# An antibody Fv against a bacterial DNA repair methyltransferase

The target is a methylated-DNA--[protein]-cysteine S-methyltransferase from Alphaproteobacteria, a type of protein that repairs DNA by moving a methyl group onto one of its own cysteines. The site spans exposed loops, neighbouring helices and the C-terminal end of the sequence shown.

Target sequence: MKKLNGTKFQISVWKEIKKIPRGQTKTYKDIAVALKKPKSSRAVANACGKNPLLIEIPCHRVIRSDGKLGGYSGKGGMKQKRKLLKEEGAL

Starting design: VH: QVQLVQSGAEVKKPGASVKVSCKASGYTFTSSKMNWVRQATGQGLEWMGWMNPKTGSTGYAQKFQGRVTMTRNTSISTAYMELSSLRSEDTAVYYCARKVFDDDELVINGLAVWGQGTTVTVSS VL: QSVLTQPPSVSAAPGQKVTISCSGSSSNFEYGNVYWYQQLPGTAPKLLIYSDSNRLSGIPDRFSGSKSGTSATLGITGLQTGDEADYYCGTRENPSTYKLVFGGGTKLTVL

Co-folded model of the target and the binder:
């Protein structure tokens, strides 16, 4: 496993995202709650944007609690995020 | 037009199994999980589980673990729910249901599209 | 596990306003999303409200949703006889699972 370079908080966010199975989604708020920091969903989203390993850490599986996809830092942006979720049957 | 069309009513004896089908049309069948929900007469809605038609993976409510199997045939865009070891308490209307896409930016996590329901009666 | 609690019934006259409550735990409500479904007699449920307060396309604005703490509310104004139905709240069981739960349902009678 490659060493993750980031703050303690960023690393904890990325570790939670790695737990999301193919074909499933979580919200940024779900991640914040799992970290016992329920008011940190914005900071979770920022940490997702700094994801160093887009394949190994599946940030495309994290969406907004209001039902919108949210951003995606990978090539292709939101269109690519949607495509990945469709390919996984996660929608 | 997104549609979910279910198989017809079934009458079964205790101890038997039932398999309800749900044929999807109007969308890419493998893009979204299929949920199954049941409702006994005069009772509320009870979630049974989901099945991902792309991967075949499932997640069942604990109450139904060991008795329910959810599958699909992607070539005919059809999901299946099979419930075994039937009891009179399993008498209910069984629904398939899924989320809907409204646009490129929206993922509705509620169950927006429902089948018409399949009545299963378990009687001796 | 968490159980979503709704009143078994509510009633009001045509043209009036009614609210339907749904109470849960912090694991489903404070941090989760609430959905509202209408079930007309003899029909499948129909999604009205998603993500606490957003109306699905085509739902009249006299239907509204809100959530505060461990309680959610469906509001219906300008009641019509066609609103007579069972109403269910729904959410995820808790943020660590992909399982769904429904409230027990509320029968709305328009008198």
């Amino acid at each position: 496993m490659k060493k993750l370079n980031g703050t303690k908080f960023q690393i904890s966010v990325w570790k939670e995202i790695k737990k999301i199975p193919r074909g499933q989604t979580k919200t940024y708020k779900d991640i914040a709650v799992a970290l016992k920091k329920p008011k940190s969903s914005r900071a979770v989203a920022n940490a997702c944007g700094k994801n160093p390993l887009l394949i190994e850490i599946p940030c495309h599986r994290v969406i907004r609690s209001d039902g919108k996809l949210g951003g995606y830092s990978g090539k292709g942006g939101m269109k690519q995020k949607r495509k990945l979720l469709k390919e996984e049957g996660a929608l | 037009q997104v549609q979910l069309v279910q198989s017809g009513a079934e009458v079964k004896k205790p101890g038997a199994s039932v398999k309800v089908s749900c044929k999807a049309s109007g969308y890419t069948f493998t893009s979204s999980k299929m949920n199954w929900v049941r409702q006994a007469t005069g009772q509320g809605l009870e979630w049974m589980g989901w099945m991902n038609p792309k991967t075949g993976s499932t997640g069942y409510a604990q109450k139904f673990q060991g008795r329910v199997t959810m599958t699909r045939n992607t070539s005919i865009s059809t999901a299946y729910m099979e419930l075994s070891s039937l009891r009179s308490e399993d008498t209910a209307v069984y629904y398939c249901a899924r989320k809907v896409f409204d646009d490129d930016e929206l993922v509705i996590n509620g169950l927006a599209v429902w089948g018409q329901g399949t009545t299963v009666t378990v009687s001796s | 596990q968490s159980v979503l609690t709704q009143p078994p019934s509510v009633s009001a006259a045509p043209g009036q306003k009614v609210t339907i409550s749904c109470s849960g735990s912090s694991s489903n409500f404070e941090y989760g999303n609430v959905y509202w479904y209408q079930q007309l007699p003899g029909t499948a449920p129909k999604l009205l409200i998603y993500s606490d307060s957003n109306r699905l396309s085509g739902i009249p604005d006299r239907f509204s949703g809100s959530k505060s703490g461990t309680s959610a509310t469906l509001g219906i104004t300008g009641l019509q006889t066609g609103d007579e139905a069972d109403y269910y709240c729904g959410t995820r069981e808790n943020p660590s699972t992909y399982k769904l739960v429904f409230g027990g349902g509320t029968k709305l009678t328009v008198l």

All structures and binding outcomes here are computed, and none is measured. Numbering runs sequentially along each chain, without an antibody scheme. Binder residues are marked VH or VL, and unmarked residues belong to the target. In each round, a script makes several changes together in the working design, the best so far.

## The rim of the site and the light-chain loops

Round 1 combines VH p.Ser32Phe, VH p.Leu106Ile and VL p.Tyr31Phe, for which the model expects binding to fall. Beforehand, VH Ser32 hydrogen-bonds to the Leu91 backbone, VL Tyr31 rests against Val33 and Pro38, and VH Leu106 only grazes the target. Phenylalanine cannot replace a serine hydroxyl, which may matter, but the variant has no reliable pose to confirm this. The changes are dropped.

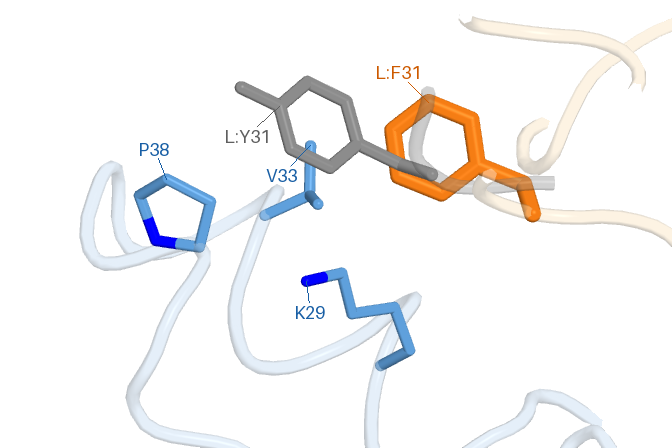
VL p.Tyr31Phe is shown with the old side chain in gray, the new one in orange, and target Lys29, Val33 and Pro38 in blue. Dashes in these pictures mark polar contacts in a single prediction; the text goes by what most predictions agree on, which may be fewer bonds.

If the binder acquires VH p.Thr30Val, VL p.Pro95Ala and VL p.Ser96Asn in round 2, the complex is predicted to be less stable. The VL Pro95 backbone originally bonds to Lys26, while the other two residues make marginal contact. Losing proline may loosen CDR-L3, although the variant cannot be placed with certainty. The starting design stays.

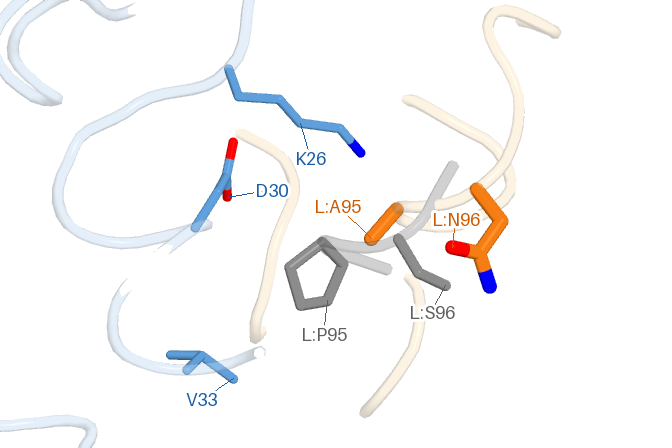
VL p.Pro95Ala and VL p.Ser96Asn appear beside target Lys26, Asp30 and Val33.

Next to the working design, the round 3 variant with VH p.Val107Leu, VL p.Pro95Asp and VL p.Thr97Asn is predicted to bind better. VH Leu107 keeps the backbone bond to Gly67 but packs there instead of against Ile63, Leu69 and Leu91. VL Asp95 retains the backbone bond to Lys26, so proline is not essential. VL Asn97 adds a hydrogen bond to Thr25, and VL Glu30 gains a salt bridge to Lys29. These polar gains may outweigh the lost packing. All three changes carry forward.

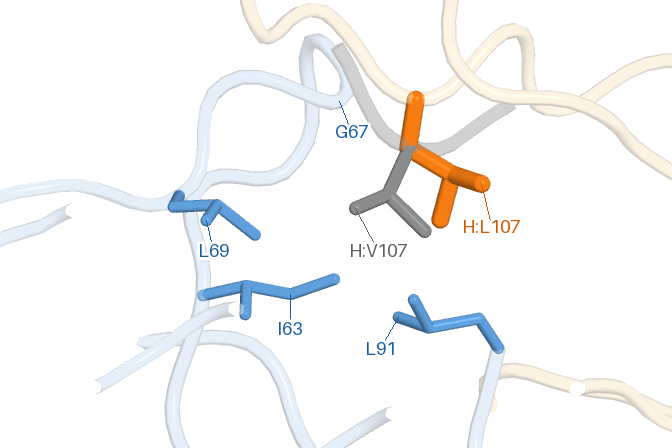
VH p.Val107Leu appears with target Ile63, Gly67, Leu69 and Leu91.

## Around the target's C-terminal end

For VH p.Lys33Tyr, VH p.Phe101Tyr and VL p.Asp95Thr in round 4, the model expects binding to fall sharply. In the working design, VH Lys33 bonds to the backbones of Gly23 and Leu91, and VH Phe101 lies against Leu69, Arg82 and Leu91. A ring replacing the flexible amine, or a hydroxyl among the leucines, could be costly. No dependable pose emerges, and nothing is kept.

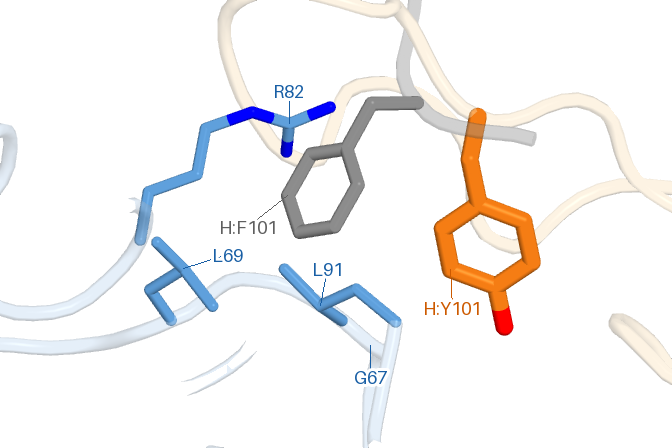
VH p.Phe101Tyr appears with target Gly67, Leu69, Arg82 and Leu91.

With VH p.Ser32Ile, VL p.Asp95Ser and VL p.Tyr98Phe in round 5, the complex is predicted to be much less stable. VL Tyr98 hydrogen-bonds to Thr25 and the Ala90 backbone, which a phenylalanine side chain cannot do. Isoleucine may also crowd Leu91, where the small VH Ser32 sits. Both ideas remain inferences because the new geometry is uncertain. The variant is discarded.

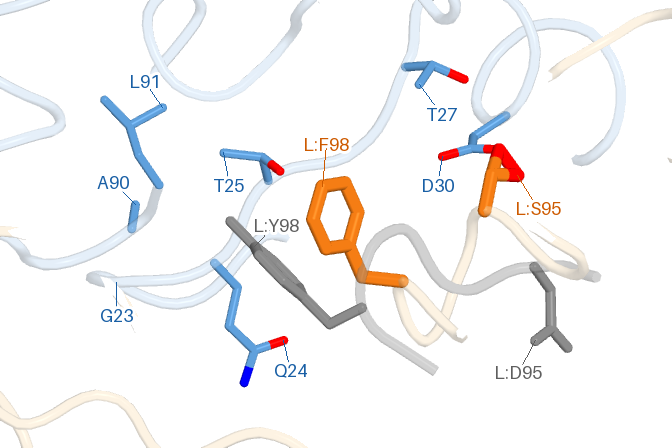
VL p.Tyr98Phe and VL p.Asp95Ser appear with target Gln24, Thr25, Asp30 and Ala90.

Compared with the working design, the round 6 variant with VH p.Lys33Gln, VH p.Asn52Phe and VH p.Asp102Ser is expected to bind far worse. VH Asn52 bonds to the backbones of Gly23, Glu88 and Gly89, next to the bonds from VH Lys33, whereas VH Asp102 merely brushes Arg82. Disruption of that polar network is a plausible cause, though the new contacts are unresolved. These changes are also dropped.

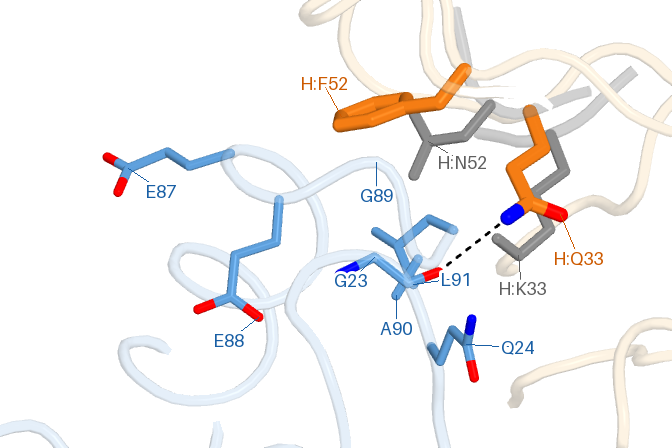
VH p.Asn52Phe and VH p.Lys33Gln appear with target Gly23, Glu88, Gly89 and Leu91.

Round 7 brings VH p.Asn52His, VH p.Phe101Tyr and VL p.Tyr98Thr, for which the model expects binding to fall steeply. Histidine may not reproduce the amide's bonds to the target backbone, and threonine probably lacks tyrosine's reach to Thr25 and Ala90. The added hydroxyl near Leu69 and Leu91 is again suspect. The variant has no trustworthy placement and is set aside.

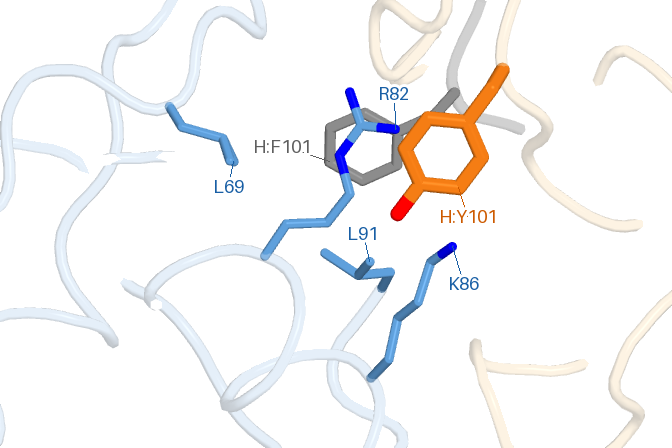
VH p.Phe101Tyr, laid onto the earlier design's pose, appears with target Leu69, Arg82, Lys86 and Leu91.

## CDR-H3 between the Gly67 loop and the Arg82 helix

Assuming the binder acquires VH p.Thr55Asp, VH p.Leu106Met and VH p.Asn109Leu in round 8, the modelled complex is more stable. VH Met106 lies against Gly67 and Lys68 as leucine does, and VH Asp55 has no lasting target contact. VH Leu109 turns a glancing contact into packing against Gly67, whose lack of a side chain allows close approach. Elsewhere, VH Lys99 meets Leu91 and VH Glu105 gains a backbone bond to Leu69, although VH Phe101 leaves that residue. CDR-H3 may sit better overall. All three changes are kept.

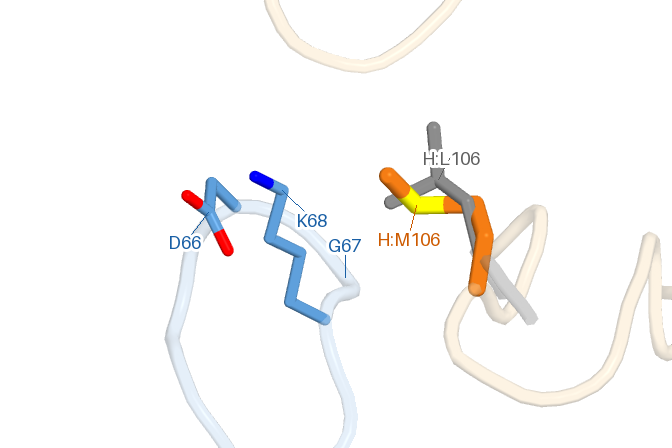
VH p.Leu106Met appears with target Asp66, Gly67 and Lys68.

Against this new working design, the round 9 variant with VH p.Asp103Glu, VH p.Leu107Tyr and VL p.Asn97Ser is predicted to bind worse. VH Leu107 by now reaches Ile63, Leu69 and Leu91. Tyrosine lies against Gly67 and Lys68 instead and loses the Gly67 backbone bond. VL Ser97 gives up the bonds to Thr25, and VH Lys33 loses bonds to the target's end. A new salt bridge from VH Glu103 to Arg82 apparently cannot compensate, and the working design stands.

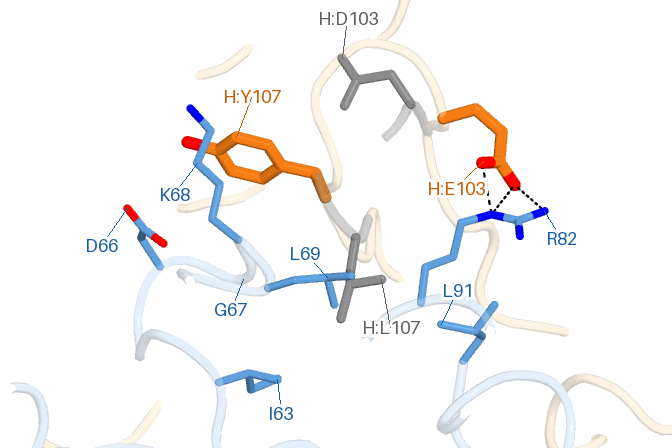
VH p.Leu107Tyr and VH p.Asp103Glu appear with target Ile63, Gly67, Leu69 and Arg82.

For VH p.Phe101Val, VH p.Leu107Arg and VL p.Asn33Gln in round 10, the model expects a large fall in binding. The VH changes shrink one hydrophobic partner of Leu91 and put a charge on another, while the VL change lengthens an amide bonded to the Ser65 backbone. Any could contribute, since no credible pose is obtained. None is retained.

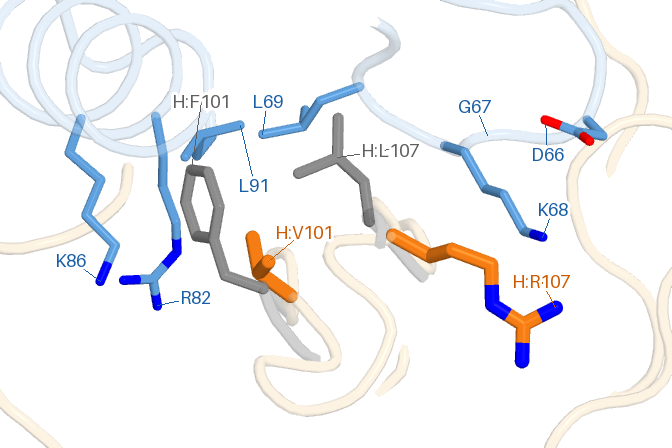
VH p.Leu107Arg and VH p.Phe101Val appear with target Gly67, Leu69, Arg82 and Leu91.

Given VH p.Met106Asp, VH p.Leu107Phe and VL p.Asn97Thr in round 11, the complex is predicted to be about as stable as before. VH Phe107 forfeits leucine's hydrophobic contacts, but VH Ile108 takes over the Gly67 backbone bond. VH Asp106 reaches Met78 and pairs with Arg82, VH Asp103 pairs with Lys86, and VL Thr97 still bonds to the Thr25 backbone. Gains and losses seem to cancel, and the working design is unchanged.

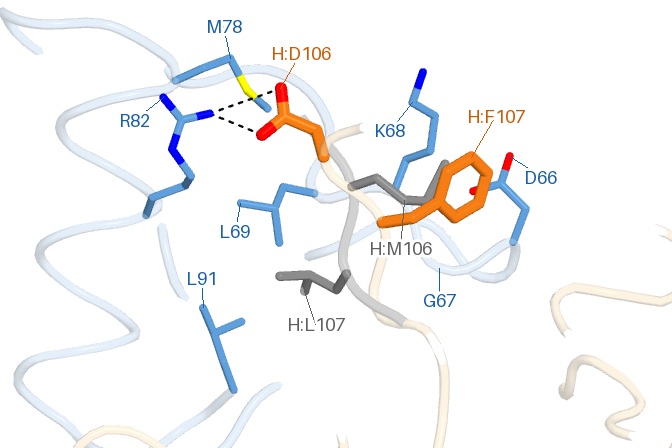
VH p.Met106Asp and VH p.Leu107Phe appear with target Gly67, Lys68, Met78 and Arg82.

Beside the working design, the round 12 variant with VH p.Thr30Trp, VH p.Asn52Arg and VH p.Phe101Trp is expected to bind far worse. Every replacement is larger. The bulk may disturb the bonds from VH Asn52 to Glu88 and Gly89, or the fit of VH Phe101 against Arg82, Lys86 and Leu91. The model settles on no clear arrangement, and the changes are dropped.

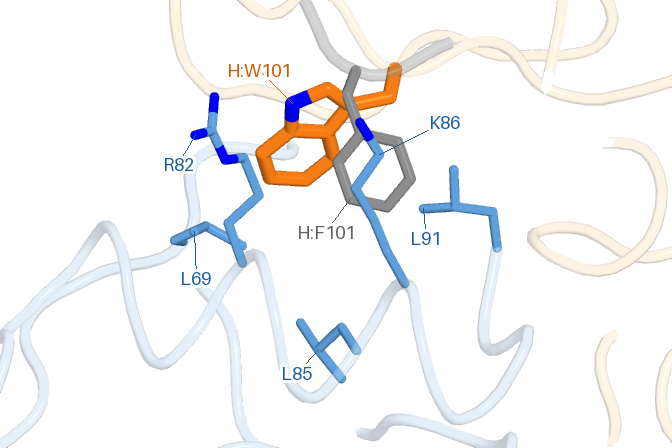
VH p.Phe101Trp appears with target Leu69, Arg82, Leu85, Lys86 and Leu91.

## The surface facing CDR-L2 and the surrounding contacts

Round 13 introduces VH p.Thr30Asp, VL p.Ser51Trp and VL p.Leu56Pro, for which the model expects binding to rise. VL Ser51 offers a hydrogen bond to the Asp66 backbone, whereas tryptophan spreads across Thr27, Ile63, Ser65, Asp66 and Gly67. VH Asp30 stays peripheral, and VL Pro56 makes no persistent contact. The pose also shifts: the Leu91 backbone bond passes from VH Lys33 to VH Ser31, VH Phe101 regains Leu69, and VH Asp103 pairs with Arg82. The broad indole plausibly helps, but its effect is not isolated. All three changes carry forward.

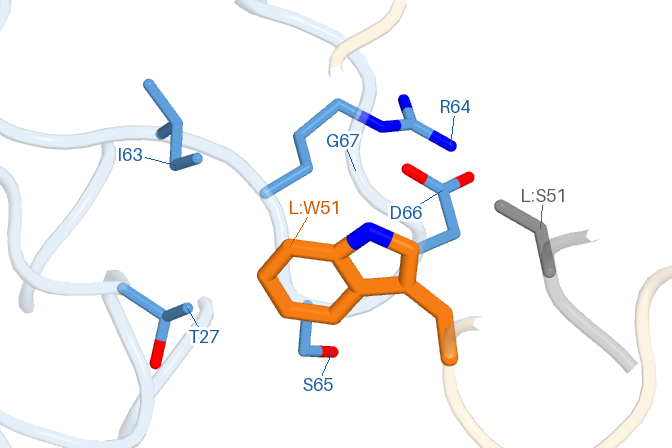
VL p.Ser51Trp appears with target Thr27, Ile63, Ser65, Asp66 and Gly67.

If the binder takes on VH p.Lys54His, VL p.Trp51Tyr and VL p.Tyr98Ser in round 14, the modelled complex is much less stable. VH His54 keeps Glu87 but loses Glu88, and histidine offers less positive charge than lysine to these acids. VL Tyr51 covers only Gly67, and VL Ser98 surrenders the packing against Pro21, Gln24 and Lys26. Contact shrinks at every changed position, which probably explains the result. The variant is discarded.

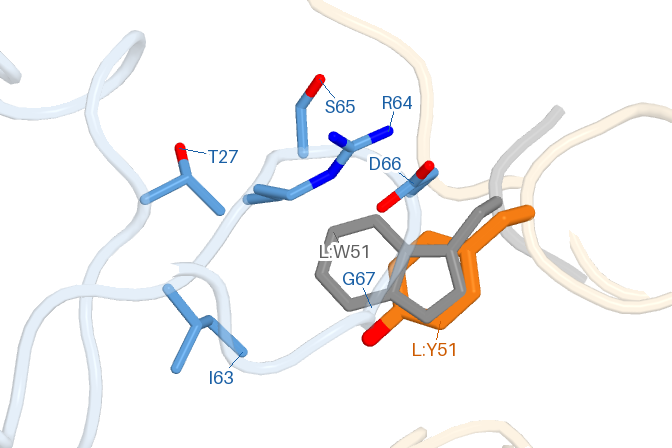
VL p.Trp51Tyr appears with target Thr27, Ile63, Ser65, Asp66 and Gly67.

Relative to the working design, the round 15 variant with VH p.Asp30Asn, VH p.Asn52Leu and VL p.Tyr98Arg is predicted to bind far worse. VH Leu52 touches Gly89 but cannot replace the bond to Glu88, VL Arg98 only skims Gly23 and Gln24, and VH Asn30 has no regular partner. The binder shifts, losing the VH Ser31 bond to Leu91 and the VH Lys54 packing, which suggests that local losses spread. Nothing is kept.

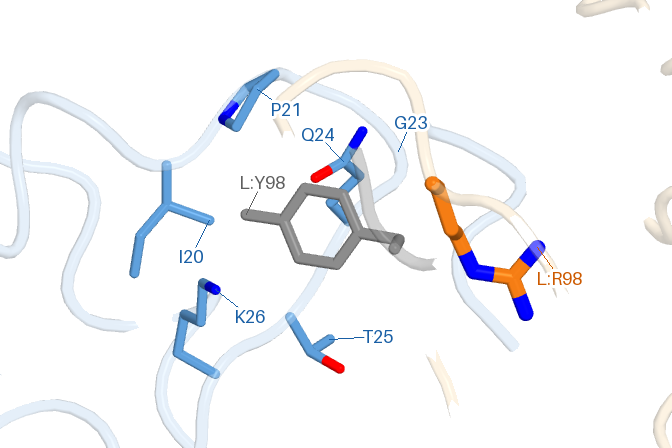
VL p.Tyr98Arg appears with target Pro21, Gly23, Gln24 and Lys26.

For VH p.Asp103Glu, VH p.Met106Gly and VL p.Trp51Ser in round 16, the model expects binding to fall greatly. VH Met106 now nestles among Leu69, Met78, Lys79 and Arg82, with a backbone bond to Leu69, and glycine loses this grip. VL Ser51 retains only Asp66 from the tryptophan's footprint. VH Glu103 forms salt bridges to Arg82 and Lys86, but these apparently cannot offset the lost packing. The changes are dropped.

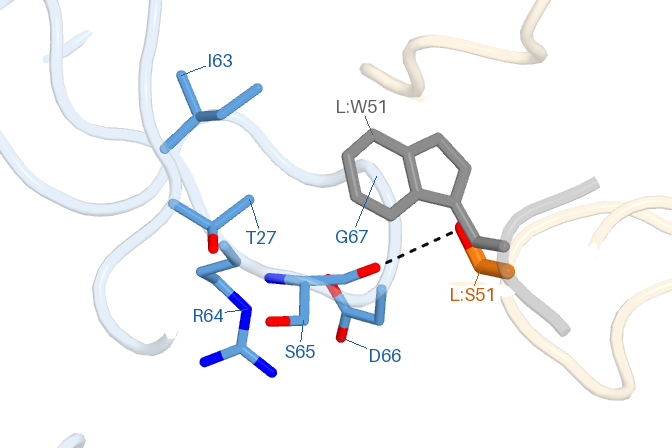
VL p.Trp51Ser appears with target Thr27, Ile63, Ser65, Asp66 and Gly67.

## The whole interface

The best design carries the changes from rounds 3, 8 and 13. It is predicted to bind far better than the start, with a confidently modelled interface.

Final design: VH: QVQLVQSGAEVKKPGASVKVSCKASGYTFDSSKMNWVRQATGQGLEWMGWMNPKDGSTGYAQKFQGRVTMTRNTSISTAYMELSSLRSEDTAVYYCARKVFDDDEMLILGLAVWGQGTTVTVSS VL: QSVLTQPPSVSAAPGQKVTISCSGSSSNFEYGNVYWYQQLPGTAPKLLIYWDSNRPSGIPDRFSGSKSGTSATLGITGLQTGDEADYYCGTRENDSNYKLVFGGGTKLTVL

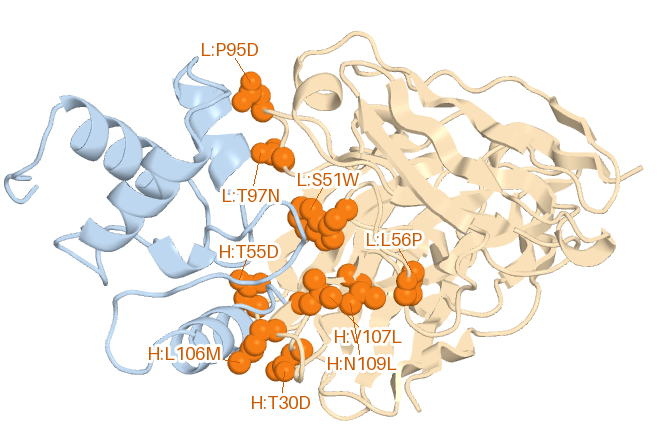
The final complex has the target in pale blue, the binder in pale orange, and side chains that differ from the start as orange spheres.

Because changes come in groups, preferences at single positions are inferences. The predictions favor broad packing: tryptophan at VL 51 over Thr27 and the Ile63 to Gly67 loop, tyrosine at VL 98 against Pro21, Gln24 and Lys26, and phenylalanine at VH 101 against Leu69, Arg82 and Leu91. They also favor methionine at VH 106 and leucines at VH 107 and VH 109, although VH Asp106 with VH Phe107 is tolerated in one combination.

The target's exposed backbone calls for polar partners, notably VH Lys33, VH Asn52 and VL Asn33, along with main-chain bonds from VH 31, VH 106 and VH 108. Its charges are met by VH Asp103 at Arg82, VH Glu105 at Lys68 and VL Arg92 at Asp30. The predictions argue against replacing VH Lys33, VH Asn52, VH Phe101 or VL Tyr98, against bulk at VH 32, and against trading extensive packing for an extra salt bridge.